# Tuning an antibody against an Arm DNA-binding domain

The target, from a gammaproteobacterial Arm DNA-binding domain-containing protein: MQKSFRFTNSSIKALPANTDTKSTELEVSDTEVIGLKCLSGRTGNKRFLLRYTFHGTKKSISIGRFPEIDVGTARQIARRHKEAIALGNDPKAERDNYRAMPTLSEFFHLTYVPFIKRHKKS

The starting antibody Fv: VH: EVQLVESGGGLVQPGGSLRLSCAASGFSIYDHPINWVRQAPGKGLEWVSWILLEIDISYYADSVKGRFTISRDNAKNSLSLQMNSLRDEDTAVYYCARIESEITYFAMDVWGQGTTVTVSS VL: DIQMTQSPSSVSASVGDRVTITCRASQGISKWLAWYQQKPGKAPKFLIYAASKLQSGVPSRFSGSGSGTDFTLTISSLQPEDFATYYCLQTFSNRYTFGGGTKVEIK

Here is the predicted structure of the unmutated complex.
Amino acid sequence: MQKSFRFTNSSIKALPANTDTKSTELEVSDTEVIGLKCLSGRTGNKRFLLRYTFHGTKKSISIGRFPEIDVGTARQIARRHKEAIALGNDPKAERDNYRAMPTLSEFFHLTYVPFIKRHKKS
Amino acid sequence: EVQLVESGGGLVQPGGSLRLSCAASGFSIYDHPINWVRQAPGKGLEWVSWILLEIDISYYADSVKGRFTISRDNAKNSLSLQMNSLRDEDTAVYYCARIESEITYFAMDVWGQGTTVTVSS
Amino acid sequence: DIQMTQSPSSVSASVGDRVTITCRASQGISKWLAWYQQKPGKAPKFLIYAASKLQSGVPSRFSGSGSGTDFTLTISSLQPEDFATYYCLQTFSNRYTFGGGTKVEIK
Repeated sequence: MQKSFRFTNSSIKALPANTDTKSTELEVSDTEVIGLKCLSGRTGNKRFLLRYTFHGTKKSISIGRFPEIDVGTARQIARRHKEAIALGNDPKAERDNYRAMPTLSEFFHLTYVPFIKRHKKS
Repeated sequence: EVQLVESGGGLVQPGGSLRLSCAASGFSIYDHPINWVRQAPGKGLEWVSWILLEIDISYYADSVKGRFTISRDNAKNSLSLQMNSLRDEDTAVYYCARIESEITYFAMDVWGQGTTVTVSS
Repeated sequence: DIQMTQSPSSVSASVGDRVTITCRASQGISKWLAWYQQKPGKAPKFLIYAASKLQSGVPSRFSGSGSGTDFTLTISSLQPEDFATYYCLQTFSNRYTFGGGTKVEIK
């Protein structure tokens, strides 16, 4: 199966469940937004994340689950993270600071609240 | 303008083979998943197979897996369904249908008129 | 595979009646359900997607509802042209399955 291609909602929907016993997820890469990945689990559940390098360190940040987040939305979110990285900000570090420092929560009201839900539901 | 036309139906003996074609116009078969759906006489609709050529992924119903193959046809903008080891229960009208993925939650939005396959001694 | 149980298998009704058709999935499919109408000798016609959204050109007397496992197609005031067989389709799995169909007969 091709593992790098231009994502479409059809191609992401069509990804099979991961049957490989040596890994937990099947990973594919978008050719339009470099670093955007989709991961397909054992039940065929699909999630997006962005893999990036920040000051020489490889990092990743979760984006959301397909189909609640479609390809278009996943790309928008990934591009916003890449803009922050280009400006010298680490989106993973910013998310961790928000969750670890509630008394500093006013810093996060100016930022990406719709992107990060406080309540996670199945 | 968007159309699908099936062809290749006919009479075949059990154990025989038949190749159906689905010719598309008004869109590229690489842009949409394409299905085969069949309907036995007096019976309901049964999904058979679909393919997304862009990433070369296909799915099959258990009733046809290992006997039927959906693939690109040599003809311009066309798909085929190769049917081997045919059985009486494969007798049906065979439709090809396009999946629309952006708005309709992957519903089949365009259907052909169907081609009839009869498997009989 | 996800089994789709459709009921009733047939219904006889008069013009103007409300007709309700149900479809039950063997597991949760969220809103990934479509409805189709088929007249004898013709290909299926696309009616409803995402359980409740009408395809362009479909009369407003058709409506769909449901999420999860239980889904309903309703014809609010049956018309002579609504004589047909109706099918639900789940698209949640990449292995699609149709319901068994409901034949609507007009007296």

H: and L: mark the antibody's heavy and light chains, unprefixed residues belong to the target, and numbering is sequential along each chain. The site centres on the helical residues N9, S10, S11, K13 and A14, flanked by loop residues such as F5, F66 and P67. All structures here, and all verdicts on binding, are computed rather than measured. The starting Fv serves as the first lead.

## 1. H:Y59M, L:T91P, L:F92Y and L:N94S

H:Y59 hydrogen-bonds to the backbone of A14, and all three light-chain residues hydrogen-bond to K13. Is this variant predicted to hold onto the target as well as before?

No, its predicted hold is far weaker. No reliable pose emerges, so the cause is uncertain, though proline may distort the loop that receives K13.

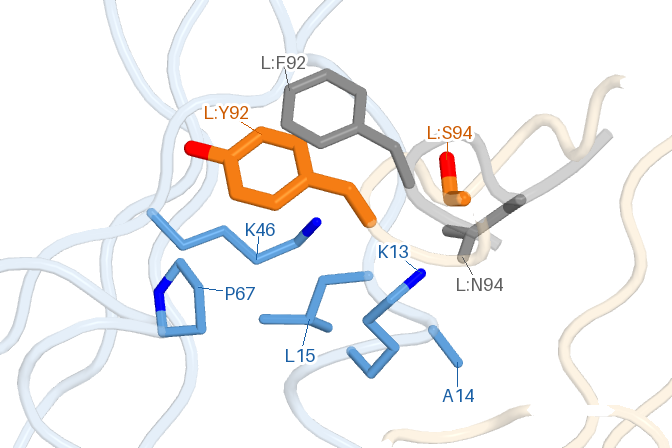
L:N94S and L:F92Y near K13, A14 and P67, with old side chains gray, new ones orange and target residues blue. Here and below, any dashes link polar atoms that lie close in one sampled model; the description keeps to bonds found in a majority of the models.

## 2. L:T91L

L:T91 bonds to K13 through its backbone. Is weaker binding expected with leucine here?

Yes, weaker binding is predicted. The backbone bond survives, but H:F106 loses contact with F66, suggesting that the larger side chain disturbs its neighbours.

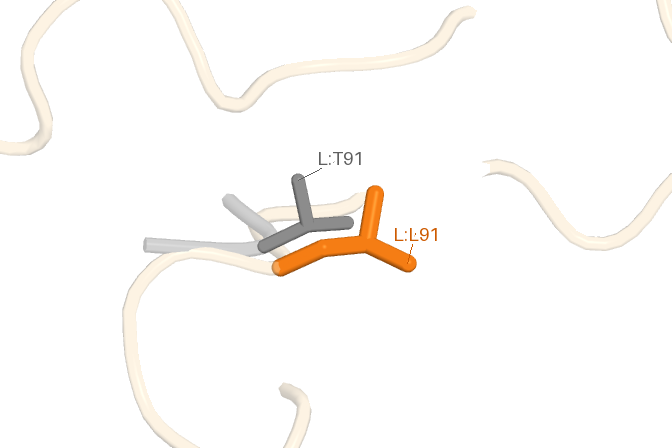
L:T91L, with no target residue close enough to draw.

## 3. L:N94R

L:N94 hydrogen-bonds to both the backbone and side chain of K13. Can you tell whether the arginine variant is predicted to bind less or more avidly than the current lead?

Far less avidly, by prediction. It cannot be placed on the target with confidence. In this setting, long, charged arginine probably cannot replace a short amide beside a lysine.

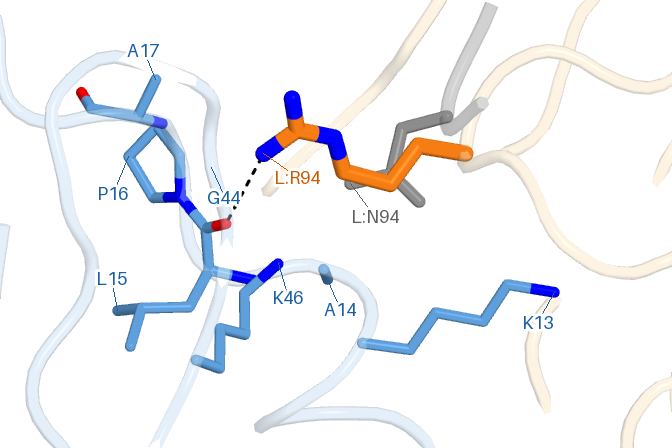
L:N94R beside K13, A14, L15 and P16.

## 4. H:L52G, H:Y59V, H:S101F and H:F106Y

H:L52 rests on S10 and S11, H:Y59 bonds to A14, H:S101 bonds to S10, and H:F106 lies against N9, K13 and F66. Does the modelled variant keep its grip?

No, its computed grip is far weaker, and its pose is unresolved. Removing two hydroxyls, stripping away a leucine and adding bulk near the helix could all contribute.

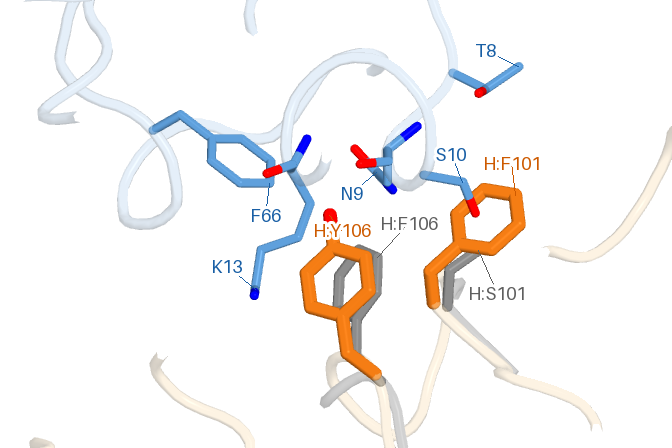
H:F106Y and H:S101F laid onto the earlier design's pose, near N9, S10, K13 and F66.

## 5. H:E54L

H:E54 only grazes R6, T8 and S11. Would one expect leucine to weaken binding?

No, comparable binding is expected, so the current lead stays. Leucine also just skims the surface, which may be why losing the charge matters little. Nearby, H:I55 gains a backbone bond with Q2, and H:I57 trades M1 for P16.

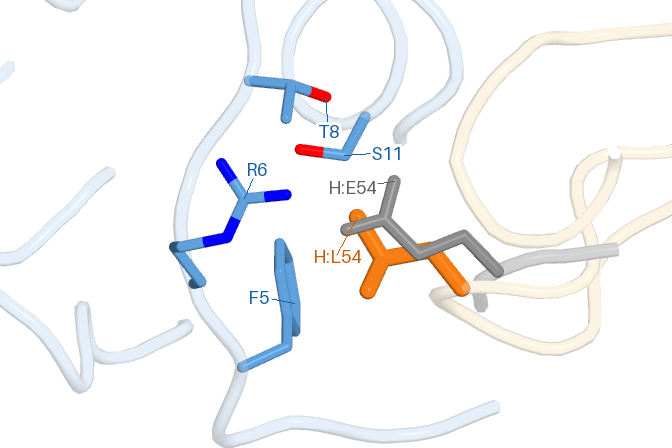
H:E54L near F5, R6, T8 and S11.

## 6. H:Y59L, H:F106M, L:W32Y and L:S93D

H:Y59 bonds to A14, H:F106 meets N9, K13 and F66, L:W32 covers P67, and L:S93 brushes K13. Would you expect this variant to bind less or more avidly?

About equally avidly, as modelled, and it is not adopted. H:L59 makes no lasting contact, while H:M106 meets S10 and K13, and L:Y32 meets K13 and P67. New heavy-chain contacts with Q2, F5 and P16 may offset the losses along the helix.

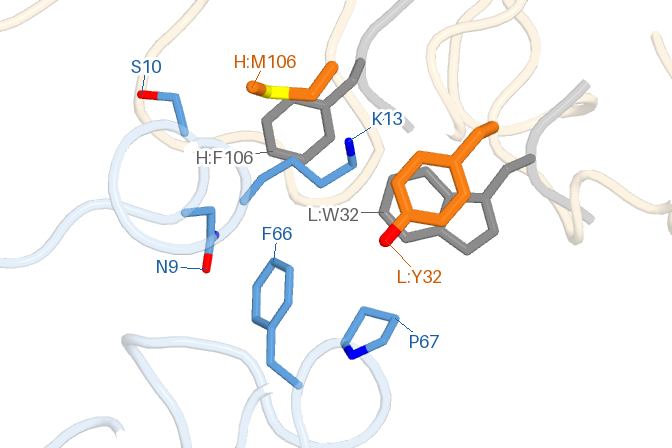
H:F106M and L:W32Y near S10, K13, F66 and P67.

## 7. H:L52V and H:F106V

Both mutations shrink a hydrophobic side chain: H:L52 against S10 and S11, and H:F106 against N9, K13 and F66. Is the variant still expected to hold on as well?

Yes, and it is predicted to hold even better, becoming the current lead. H:V52 sits against S11 and A14, while H:V106 has no stable contact. H:E54 gains F5, H:Y105 gains P67, and L:S93 replaces L:F92 in bonding to K13, although H:E102 loses its bond to N9. Smaller residues may let the loops settle differently, but neither mutation can be credited alone.

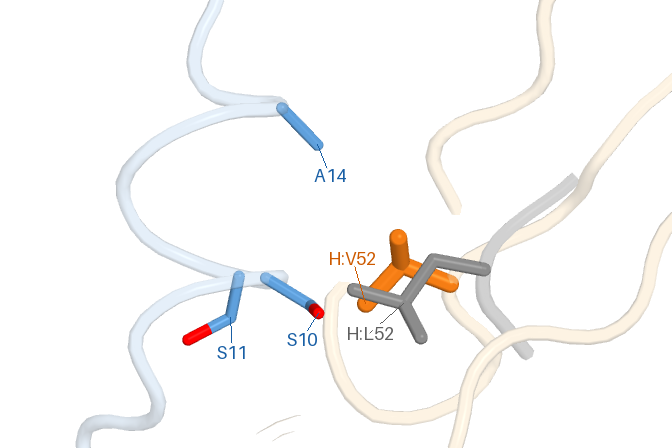
H:L52V beside S10, S11 and A14.

## 8. H:I99L, H:Y105W, L:S93Q and L:N94F

H:I99 grazes S10, H:Y105 lies against K13, F66 and P67, and both light-chain residues bond to K13. Should weaker binding be expected?

Yes, far weaker binding is predicted, with no trustworthy pose. Phenylalanine cannot make asparagine's side-chain hydrogen bonds, and tryptophan may crowd the site, but both explanations are conjecture.

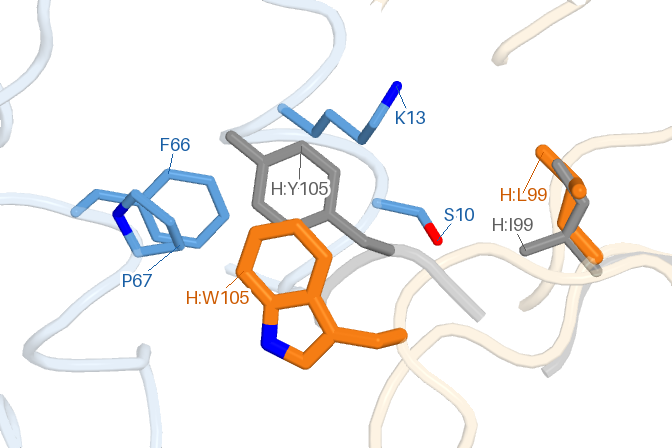
H:Y105W and H:I99L laid onto the earlier design's pose, near S10, K13, F66 and P67.

## 9. H:V52L, H:E100N, L:T91S and L:N94R

H:V52 contacts S11 and A14, H:E100 brushes S10, and L:T91 and L:N94 bond to K13. Is this variant, as modelled, less or more avid than the current lead?

It is predicted to be about as avid, and is set aside. H:L52 returns to S10 and S11, while H:N100 and L:S91 keep their predecessors' contacts. L:R94 lies along A14 and P16 and bonds to the backbone of L15, while H:Y59 loses A14. Arginine's effect thus seems to depend on context, perhaps cushioned here by new bonds from H:I103 to N9 and H:T104 to D70.

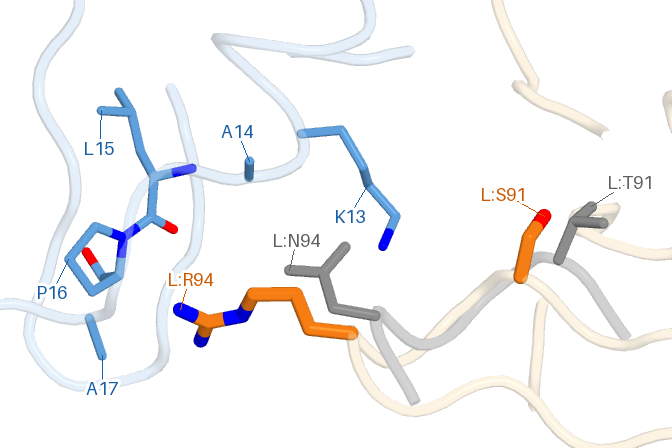
L:N94R and L:T91S near K13, A14, L15 and P16.

## 10. H:V106T

H:V106 has no persistent target contact, and threonine swaps one of its methyls for a hydroxyl. Does the modelled variant hold on as well as before?

Yes, its computed hold is better, making it the current lead. H:T106 touches K13 and hydrogen-bonds to it, while L:N94 gives up one bond to that lysine. A small polar group plausibly suits this charged neighbour better than a methyl does.

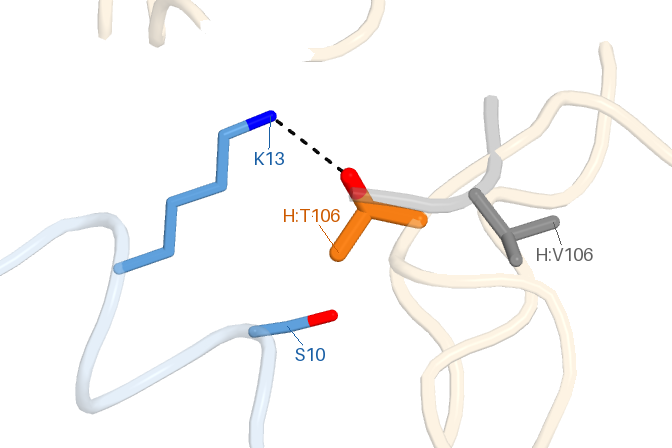
H:V106T beside S10 and K13.

## 11. H:D56E, H:I99E, H:E100N and H:I103L

H:I99 grazes S10, and the other three have no consistent contact. Should one expect binding to fall?

No, one would expect better binding, and all four mutations are carried forward. H:L103 bonds to N9 through its backbone, H:E56 and H:E99 merely brush Q2 and S10 respectively, and H:N100 stays clear. H:I55, H:I57 and H:S101 gain packing against A14, P16 and T8, although H:T106 loses K13. The benefit may come indirectly, through loop shape.

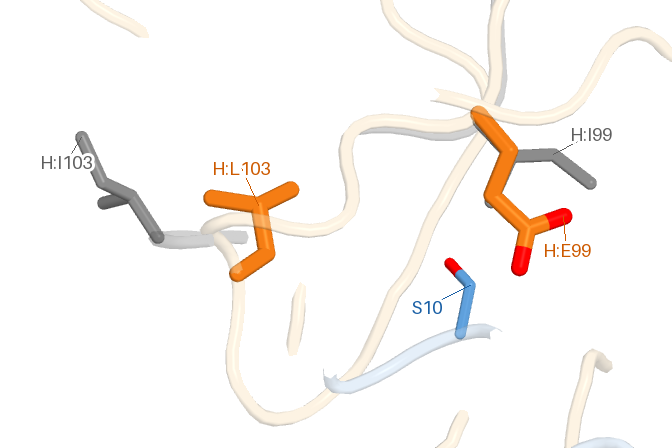
H:I99E and H:I103L, shown with S10.

## 12. H:L53D, H:E56R, H:L103G and H:T106F

H:L53 has no regular contact, H:E56 brushes Q2, H:L103 bonds to N9, and H:T106 rests against N9. Would you expect less avid or more avid binding?

Less avid, the prediction says. H:D53 and H:R56 add no contacts, and H:G103 lacks the N9 bond. H:F106 reaches K13 and F66, but H:T104 loses its D70 bond and H:Y105 leaves P67. Flexible glycine and bulky phenylalanine may unsettle this loop, outweighing new contacts from H:Y30 to R6 and T8.

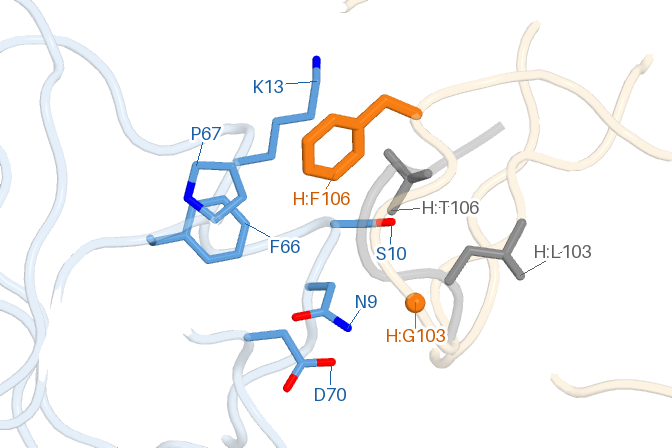
H:T106F and H:L103G near N9, K13, F66 and D70.

## 13. H:E54L and H:T106F

H:E54 now leans on F5, and H:T106 on N9. Is this more hydrophobic variant predicted to hold on as well as the current lead?

No, its modelled hold is far weaker. H:L54 meets T8, and H:F106 touches N9, S10, K13 and F66. However, the salt bridge from H:D31 to R6 disappears, as does some packing against A14 and P16. Since H:E54L alone is neutral in variant 5, phenylalanine's bulk is the likelier cause, though the background differs.

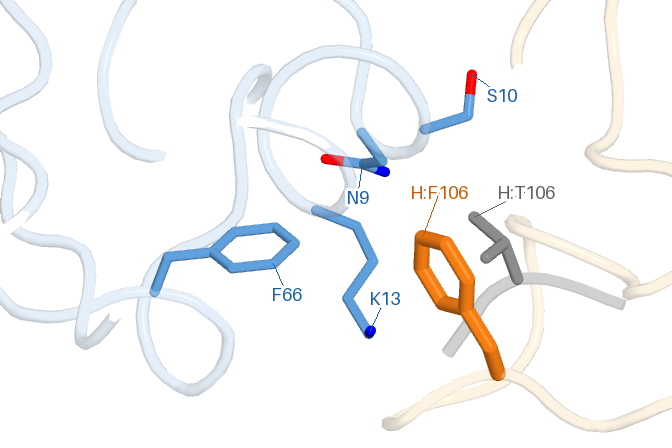
H:T106F beside N9, S10, K13 and F66.

## 14. H:I55F, H:S101D, L:W32P and L:Y96L

H:I55 contacts F5, S11 and A14, H:S101 bonds to N9 and S10, L:W32 covers K13, F66 and P67, and L:Y96 grazes K13. Is this variant expected to bind less well than the current lead?

Yes, weaker binding is predicted. H:F55 reaches additional residues and H:D101 adds hydrogen bonds to N9 and S10, but L:P32 and L:L96 lose touch with the target, and H:Y59 loses its A14 bond. Losing tryptophan's broad face may outweigh the gains.

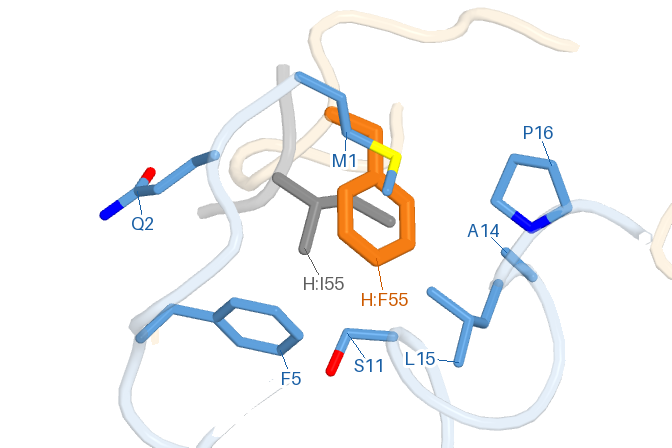
H:I55F among M1, F5, S11, A14, L15 and P16.

## What the target wants

Variant 11 is the best overall, with predicted binding far better than that of the starting Fv. It carries H:L52V, H:D56E, H:I99E, H:E100N, H:I103L and H:F106T.

Its sequence: VH: EVQLVESGGGLVQPGGSLRLSCAASGFSIYDHPINWVRQAPGKGLEWVSWIVLEIEISYYADSVKGRFTISRDNAKNSLSLQMNSLRDEDTAVYYCARENSELTYTAMDVWGQGTTVTVSS VL: DIQMTQSPSSVSASVGDRVTITCRASQGISKWLAWYQQKPGKAPKFLIYAASKLQSGVPSRFSGSGSGTDFTLTISSLQPEDFATYYCLQTFSNRYTFGGGTKVEIK

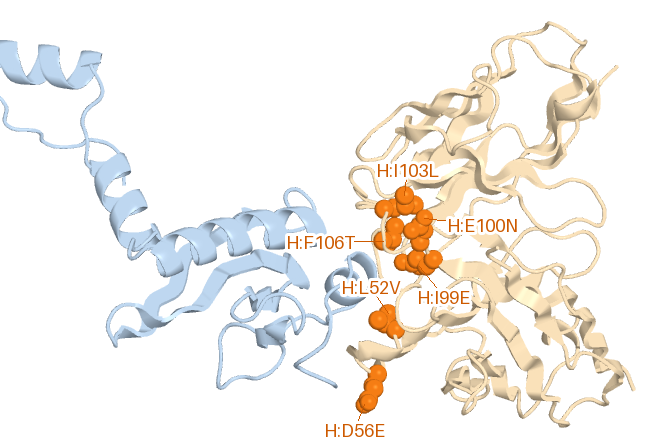
The final complex, with the target pale blue, the antibody pale orange and side chains that differ from the start as orange spheres.

The predictions favor hydrophobic packing around A14 and the nearby F5 and P16, supplied by H:W50, H:V52, H:I55, H:I57 and H:Y59. They favor polar partners elsewhere: H:D31 for R6, H:S101 for S10, the backbones of H:S101 and H:L103 for N9, and H:T104 for D70. K13 takes hydrogen bonds from L:N94 and the backbones of L:T91 and L:S93, while the aromatic L:W32 and H:Y105 cover P67.

At H:106, the predictions favor small, polar threonine over valine, and apparently over phenylalanine despite its more numerous contacts. They discourage leucine at L:91 and, in most settings tried, replacing L:N94. Less certainly, they also discourage proline or glycine substitutions in the contacting loops.